Researcher: The target is a YdhG-like domain-containing protein from Actinomycetes: MSEPETTPDTTPDTTTDTTPDAEAPGAPTTVDAYVHGFPDGPRQVLEQVHAALRRAVPGGEEKIRYGMPAIMFADRYGIHFAGWKKHVGLYPVGELDPDLEAEIAPHRAAKDTVQFFYKDPVPYDLIERVARALAARHRA

The starting nanobody, numbered sequentially, is: QVQLQESGGGLVQAGGSLRLSCAASGSTVSDAFMTWYRQAPGKQREWVATMIPSGTTRYASSVEGRFTLSRDNAKNTVYLQMNSLKPEDTAVYYCNLDSDDGDYWGQGTQVTVSS

Folding the sequences together gives this model.
Amino acid sequence: MSEPETTPDTTPDTTTDTTPDAEAPGAPTTVDAYVHGFPDGPRQVLEQVHAALRRAVPGGEEKIRYGMPAIMFADRYGIHFAGWKKHVGLYPVGELDPDLEAEIAPHRAAKDTVQFFYKDPVPYDLIERVARALAARHRA
Amino acid sequence: QVQLQESGGGLVQAGGSLRLSCAASGSTVSDAFMTWYRQAPGKQREWVATMIPSGTTRYASSVEGRFTLSRDNAKNTVYLQMNSLKPEDTAVYYCNLDSDDGDYWGQGTQVTVSS
Repeated sequence: MSEPETTPDTTPDTTTDTTPDAEAPGAPTTVDAYVHGFPDGPRQVLEQVHAALRRAVPGGEEKIRYGMPAIMFADRYGIHFAGWKKHVGLYPVGELDPDLEAEIAPHRAAKDTVQFFYKDPVPYDLIERVARALAARHRA
Repeated sequence: QVQLQESGGGLVQAGGSLRLSCAASGSTVSDAFMTWYRQAPGKQREWVATMIPSGTTRYASSVEGRFTLSRDNAKNTVYLQMNSLKPEDTAVYYCNLDSDDGDYWGQGTQVTVSS
């Protein structure tokens, strides 16, 4: 956050600073707060997705971006996940090497979108490998 | 050199509709995360809706079912159709373009919903 609530440009970070004690109601500001807002079943899956992404990007900054948890590879590049009623989505998951793409293809919902249904076994090791591959493309 | 030009805000009666536009120049909307945020006086900026480059849309729970985000690639413009407006939707609405070449913001457009 920045100090000023008047213009969004003075602080590019999503913001929270010198305000008295009120936060935006109902809007989680941390990944843990976001995940803990879900019912037990989806929450357990989201916790494991979060853990897989943390393993893939050790030390990556965690924040809420576009209304969803993100694990950052660099200043503006990261992978986001969001819980839906029946599934968790990952964004963006662009082009992958052919072997990894073959594994992820059954889970693609759109060009840059991958999703996993809570009622199915979720392949957390695959999620970790995908995130690691994406992070490697943006390493300096 | 990237510029976002927002329009469509105004005063509207509760239950009414508005369509916000965000026309981009200097960058391509279909290559970016296109997001609307809003900020009411005295409150923190709140995420409203995002379209990712593939066209998939995400909405805050407070607006889902009432707001629809769409994109016209030929005009390089995104739209936020806001239906069933409530006084709680009163805010300045900001368009954001986030791409590999930068993170850009519009000037904001005021939406006021009277009861």

Modeller: All structures and binding effects here are computational predictions, not measurements.

Researcher: Does T35I/S54T/G102E make the nanobody a weaker binder?

Modeller: Yes, it is predicted to be weaker, so the starting design remains the parent sequence. There, the binder's Thr35 in CDR1 rests against target Tyr66, Ser54 in CDR2 grazes target Ala110 and Thr113, and Gly102 in CDR3 grazes target Arg76. Every replacement adds bulk, but the variant has no reliable pose, so the cause is unclear.

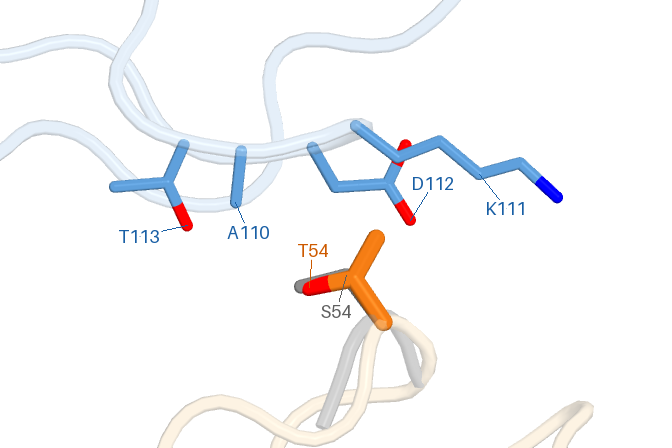
S54T near target Ala110, Lys111, Asp112 and Thr113, overlaid on the earlier pose, with the old side chain gray, the new one orange and target residues blue. These views use one predicted model apiece and draw its polar contacts as dashes; some don't hold up in repeat predictions, and the text doesn't count them.

Researcher: After T56I/R58K, does the binder attach better than before?

Modeller: Yes, it is predicted to attach far better. In CDR2, Thr56 has no lasting contact, whereas Ile56 packs against target Trp84 and Tyr91. Lys58 keeps the contact Arg58 makes with target Trp84 and adds target Met68, as the pose shifts. Covering this hydrophobic patch plausibly helps, though the replacements cannot be credited separately. Both carry forward into the new parent sequence.

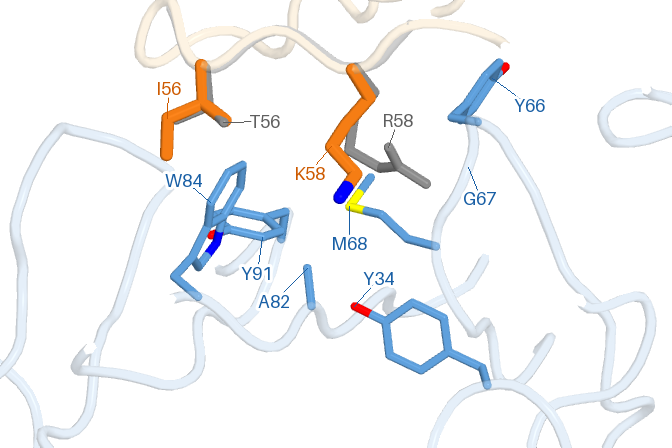
T56I/R58K beside target Met68, Trp84 and Tyr91, with the old binder overlaid on the new pose.

Researcher: Does T35V/D98H/G102N weaken or strengthen the association?

Modeller: It greatly weakens the predicted association, and the binder sits differently. Asp98 in CDR3 forms salt bridges with target Arg65 and Arg76. His98 hydrogen-bonds to target Arg65 and Tyr66 but lacks the negative charge, a likely cost between arginines. Val35 still packs against target Tyr66, while Asn102 loses glycine's faint contact with target Arg76.

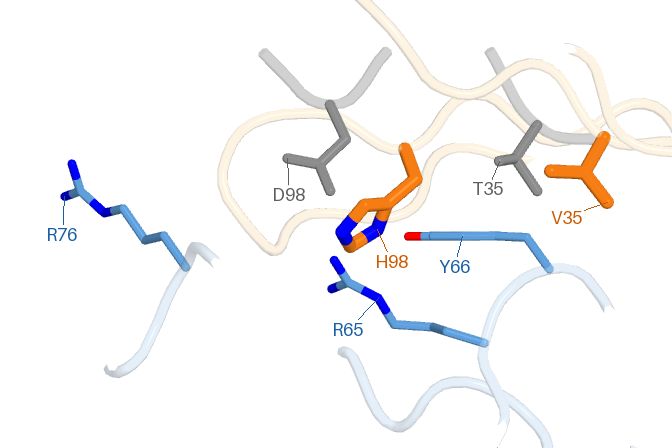
T35V/D98H with target Arg65, Tyr66 and Arg76.

Researcher: Would D31P/I56K/T57I outcompete the parent sequence for the target?

Modeller: Yes, the predictions suggest it would. In CDR1, Asp31's salt bridge with target Lys111 gives way to Pro31 packing against target Asp112. Lys56 keeps isoleucine's contact with target Trp84 but not Tyr91, and position 57 only brushes that tryptophan either way. As the pose shifts, the binder's Lys58 leaves target Met68, Phe33 and Ile52 reach it, and Pro53 meets target Tyr91. This repacking may explain the gain, with no single replacement isolated. The variant becomes the parent sequence.

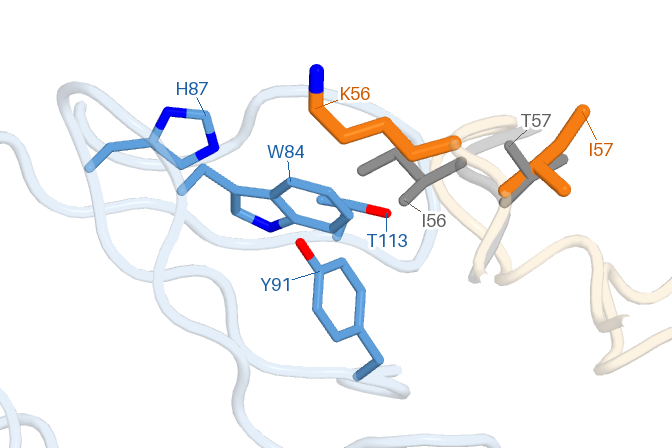
I56K/T57I near target Trp84, His87, Tyr91 and Thr113.

Researcher: Is K56T/D101E a stronger or weaker binder than the parent sequence?

Modeller: Much weaker, by prediction. Lys56 lies against target Trp84, while the shorter Thr56 only grazes target Thr113. The binder shifts, and its Pro31, Phe33 and Pro53 lose target Asp112, Met68 and Tyr91, respectively. Position 101 in CDR3 hardly meets target Arg76 with either acid, so the lost tryptophan contact is the likelier cause.

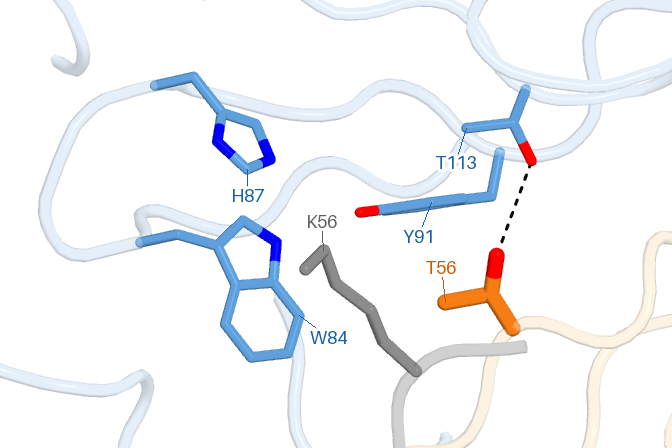
K56T near target Trp84, His87, Tyr91 and Thr113.

Researcher: Would I52L/S99D/D103S make the binder better?

Modeller: Probably not; it looks far worse in the prediction and has no dependable pose. In the parent sequence, Ile52 in CDR2 fits against target Met68, Trp84 and Tyr91. In CDR3, Ser99's backbone hydrogen-bonds to target Arg76, and Asp103 packs against that arginine. Leucine branches differently and may fit poorly, but both regions change together.

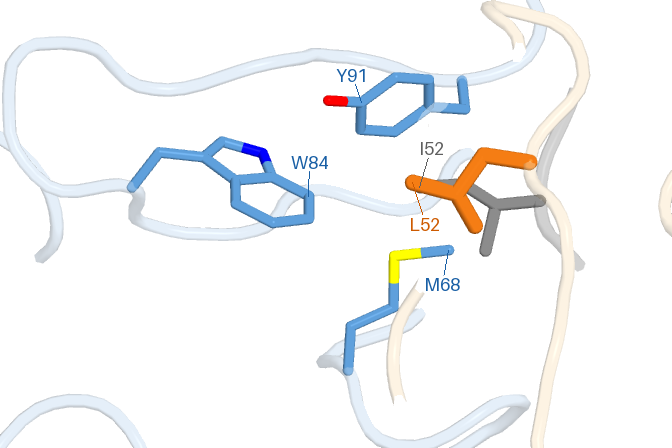
I52L among target Met68, Trp84 and Tyr91.

Researcher: Does F33E/S54M weaken the binder?

Modeller: Yes, predicted binding is far weaker, and no convincing pose emerges. Phe33 in CDR1 nestles among target Tyr66, Met68, His80, Tyr91 and Pro92. Glutamate would put a charge into that largely nonpolar pocket, which is probably costly. Methionine might also crowd the spot where Ser54 meets target Thr113.

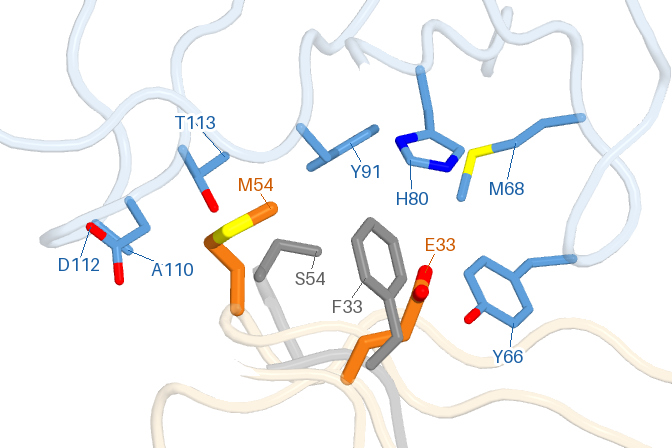
F33E/S54M overlaid on the earlier pose, near target Tyr66, Met68, His80, Tyr91 and Thr113.

Researcher: With K56N/S99D, does the binder attach better?

Modeller: No, it is expected to attach far less well. Asn56 still touches target Trp84, but Asp99 loses serine's backbone hydrogen bond to target Arg76. The pose shifts, parting the binder's Phe33 from target Met68 and Pro53 from target Tyr91. Those contacts also disappear with Thr56, hinting that a short polar residue here supports the surrounding packing poorly, although Asp99 may contribute.

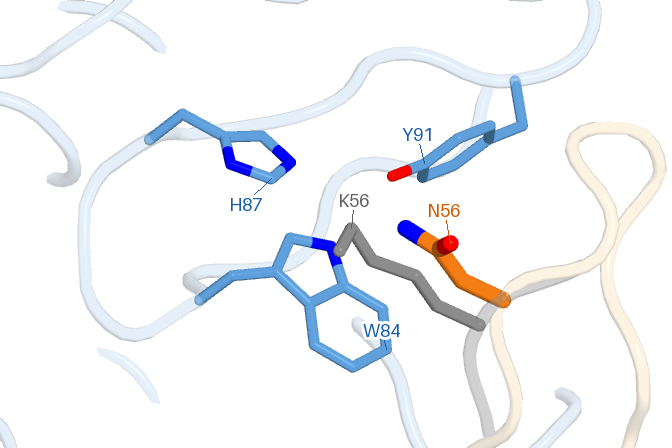
K56N beside target Trp84, His87 and Tyr91.

Researcher: Does T35S/K58G/N96K weaken or strengthen the association?

Modeller: It sharply weakens the modelled association, leaving the placement uncertain. In the parent sequence, Thr35 and Lys58 pack against target Tyr66 and Trp84, respectively, and Asn96 in CDR3 skims that tyrosine. Glycine removes a side chain from the tryptophan, while Lys96 brings positive charge toward an arginine-bearing surface. Either could hurt.

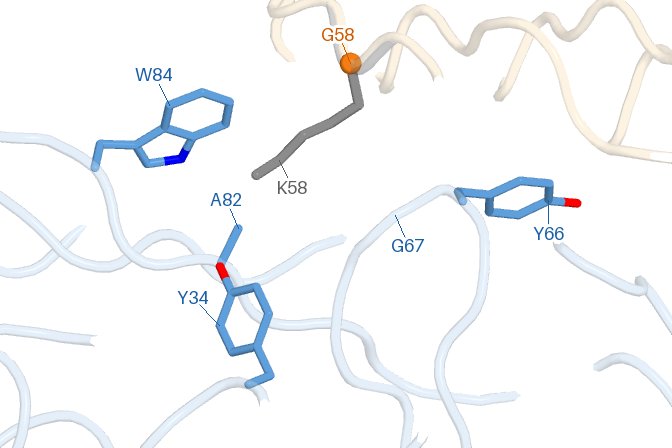
K58G overlaid on the earlier pose, near target Tyr66, Gly67 and Trp84.

Researcher: Would T35M/T50M outcompete the parent sequence?

Modeller: No, it is predicted to lose by a wide margin. Thr35 and Thr50, the latter in CDR2, both sit against Tyr66 on a target loop. The longer methionines may leave that ring too little room, though without a trustworthy pose this is only an inference.

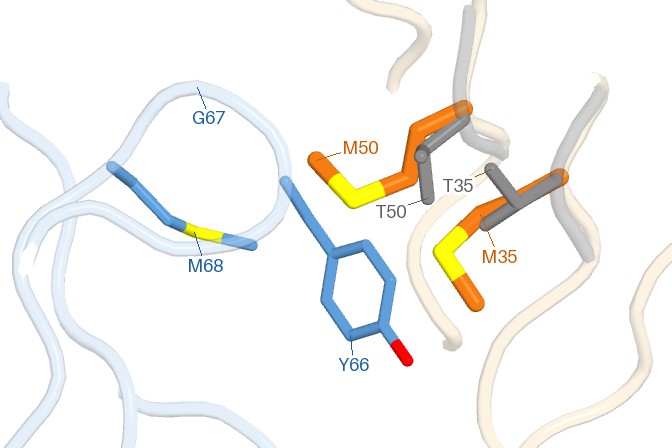
T35M/T50M overlaid on the earlier pose, beside target Tyr66, Gly67 and Met68.

Researcher: Is P31D/D98R/D101S stronger or weaker than the parent sequence?

Modeller: Far weaker, as computed. Asp31 regains its salt bridge with target Lys111, and Arg98 finds one with target Asp17. However, Arg98 puts positive charge beside target Arg65 and Arg76, the former partners of Asp98, and repulsion probably outweighs the gains. Ser101 loses a marginal contact. In the shifted pose, the binder's Phe33 and Ile52 leave target Met68, and Phe33 also leaves target His80.

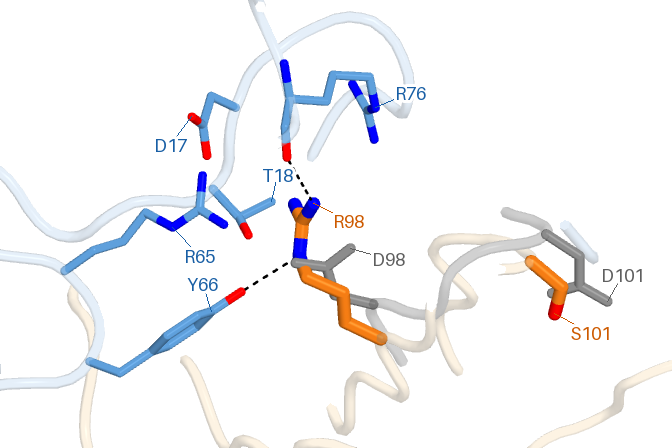
D98R/D101S with target Asp17, Arg65, Tyr66 and Arg76.

Researcher: Would D98I/S99T improve the binder?

Modeller: Probably not; predicted binding looks much worse. Ile98 can form neither aspartate's salt bridges nor its hydrogen bond to target Tyr66, and merely brushes this polar site. The backbone hydrogen bonds from binder positions 99 and 100 to target Arg76 also vanish. Despite some new CDR2 packing, CDR3 seems to lose its anchor.

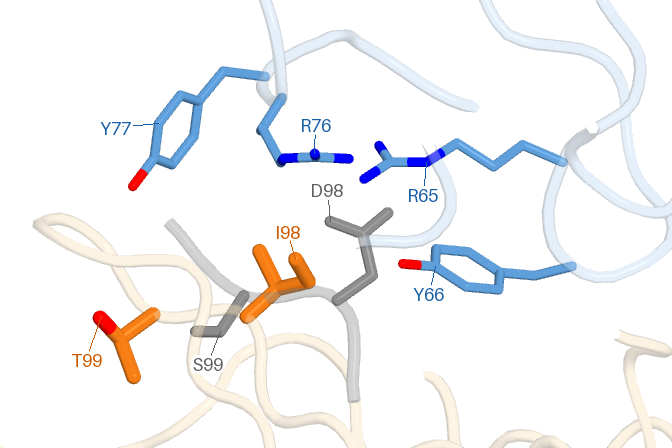
D98I/S99T near target Arg65, Tyr66, Arg76 and Tyr77.

Researcher: Does N96P/S99R/G102N make it a weaker binder?

Modeller: Yes, much weaker in the prediction. None of the new CDR3 residues holds a steady contact, so Ser99's backbone hydrogen bond is gone, and the unchanged Asp98 loses its salt bridge with target Arg76. Proline may distort the loop, or Arg99 may repel that arginine. The shifted binder's Tyr37, Trp47 and Thr50 gain hydrogen bonds to the backbone of target Tyr66, apparently too little compensation.

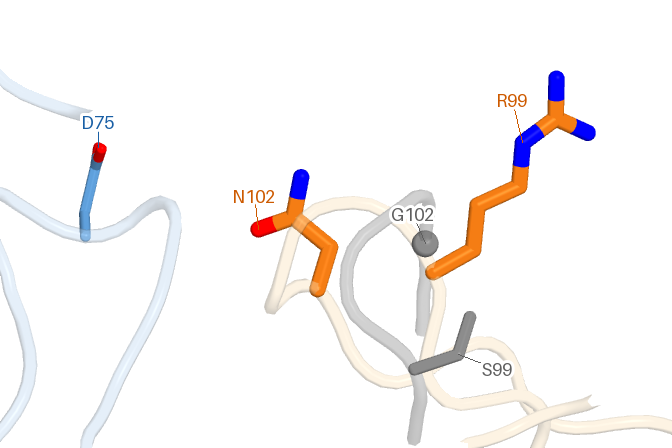
S99R/G102N near target Asp75, with the old binder overlaid on the new pose.

Researcher: After I52N/D98K, does it attach better than the parent sequence?

Modeller: No, modelled attachment is far poorer. Polar Asn52 keeps target Met68 but loses isoleucine's contacts with target Trp84 and Tyr91. Lys98 trades aspartate's salt bridges for a like charge near target Arg65. Both changes plausibly hurt, even though the shifted pose lets the binder's Asp100 pair with target Arg137.

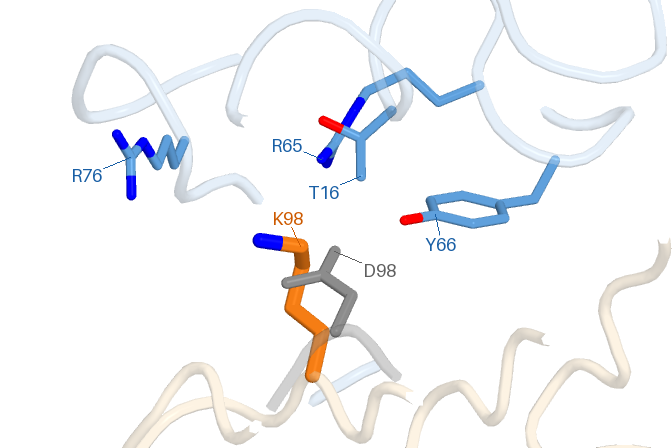
D98K near target Arg65, Tyr66 and Arg76.

Researcher: Does S99M/D100S/D101E weaken or strengthen the association?

Modeller: Neither; predicted binding is about the same, and the parent sequence stays. Met99 and Ser100 preserve the backbone hydrogen bonds to target Arg76, with Ser100 also keeping the one to target Tyr77. Glu101 remains peripheral, and some packing elsewhere is exchanged as the pose shifts. Backbone bonds need no particular side chain provided the loop stays in place, which may explain the tolerance.

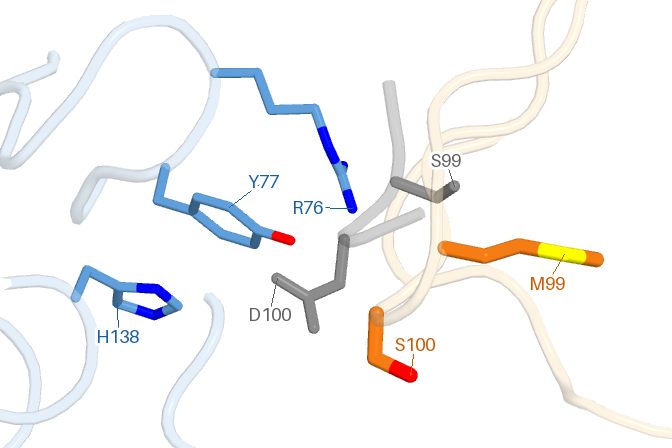
S99M/D100S beside target Arg76, Tyr77 and His138.

Researcher: Would F33Y/I52T/I57L outcompete the parent sequence?

Modeller: No, it is expected to lose heavily, and it has no reliable pose. Tyrosine adds a hydroxyl where Phe33 fills the pocket around target Tyr66 and Tyr91. Threonine offers less nonpolar surface than Ile52 to target Met68 and Trp84. Ile57 only skims that tryptophan, so the other replacements are likelier causes.

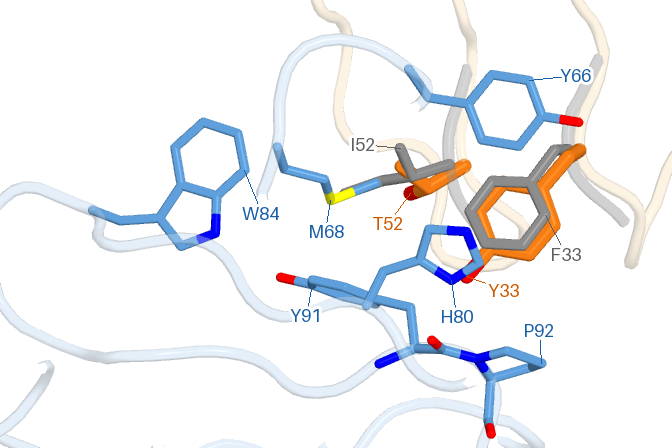
F33Y/I52T overlaid on the earlier pose, among target Tyr66, Met68, His80, Trp84, Tyr91 and Pro92.

Researcher: Is T35G/G102A stronger or weaker than the parent sequence?

Modeller: Neither; it is predicted to be about on par and is not carried forward. Gly35 gives up threonine's contact with target Tyr66, and Ala102, like glycine, just grazes target Arg76. The pose adjusts: among other exchanges, the binder's Asp101 gains a backbone hydrogen bond to that arginine while Asp103 leaves it. Thr35's packing therefore seems dispensable in this combination.

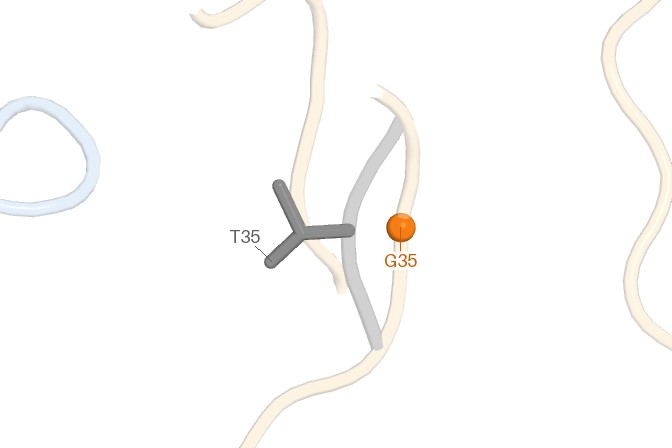
T35G with the old binder overlaid on the new pose and no target residue close enough to be drawn.

Researcher: Which design is best overall?

Modeller: The one carrying D31P/T56K/T57I/R58K relative to the start. It has a confidently modelled interface and is predicted to bind far better than the starting design: QVQLQESGGGLVQAGGSLRLSCAASGSTVSPAFMTWYRQAPGKQREWVATMIPSGKIKYASSVEGRFTLSRDNAKNTVYLQMNSLKPEDTAVYYCNLDSDDGDYWGQGTQVTVSS

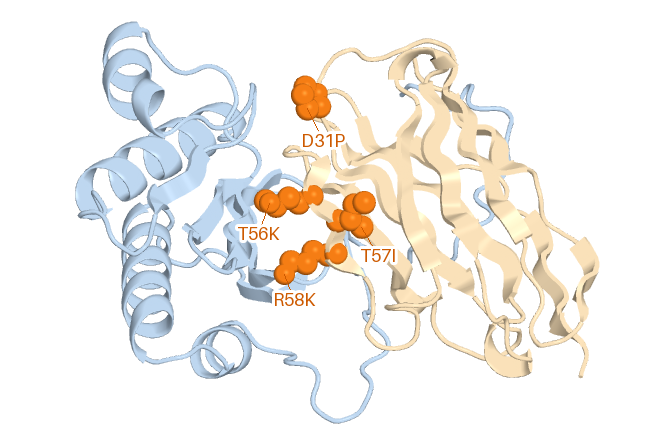
The final complex, with the target pale blue, the binder pale orange and side chains that differ from the start as orange spheres.

Researcher: What does this target want from a binder?

Modeller: The predictions favor nonpolar packing alongside an acidic anchor, though combined replacements leave individual contributions uncertain. The binder's Phe33 and Ile52 cover the target surface formed by Tyr66, Met68, Trp84 and Tyr91, and every variant altering either fares much worse. Lysines at binder positions 56 and 58 lie against target Trp84, probably through their long hydrocarbon stems. Pro31 and Ile57 accompany a gain, without separate evidence for either.

In CDR3, the predictions favor Asp98 between target Arg65 and Arg76; variants with neutral or positive residues there all fall far behind. Binder positions 99 and 100 can accept some other side chains if their backbone hydrogen bonds survive.

Around target Tyr66, the predictions favor keeping framework Trp47 and small residues at binder positions 35 and 50. They argue against extra bulk at those small positions, added polarity at 33 or 52, short side chains at 56 or 58, and positive charge facing the target's arginines.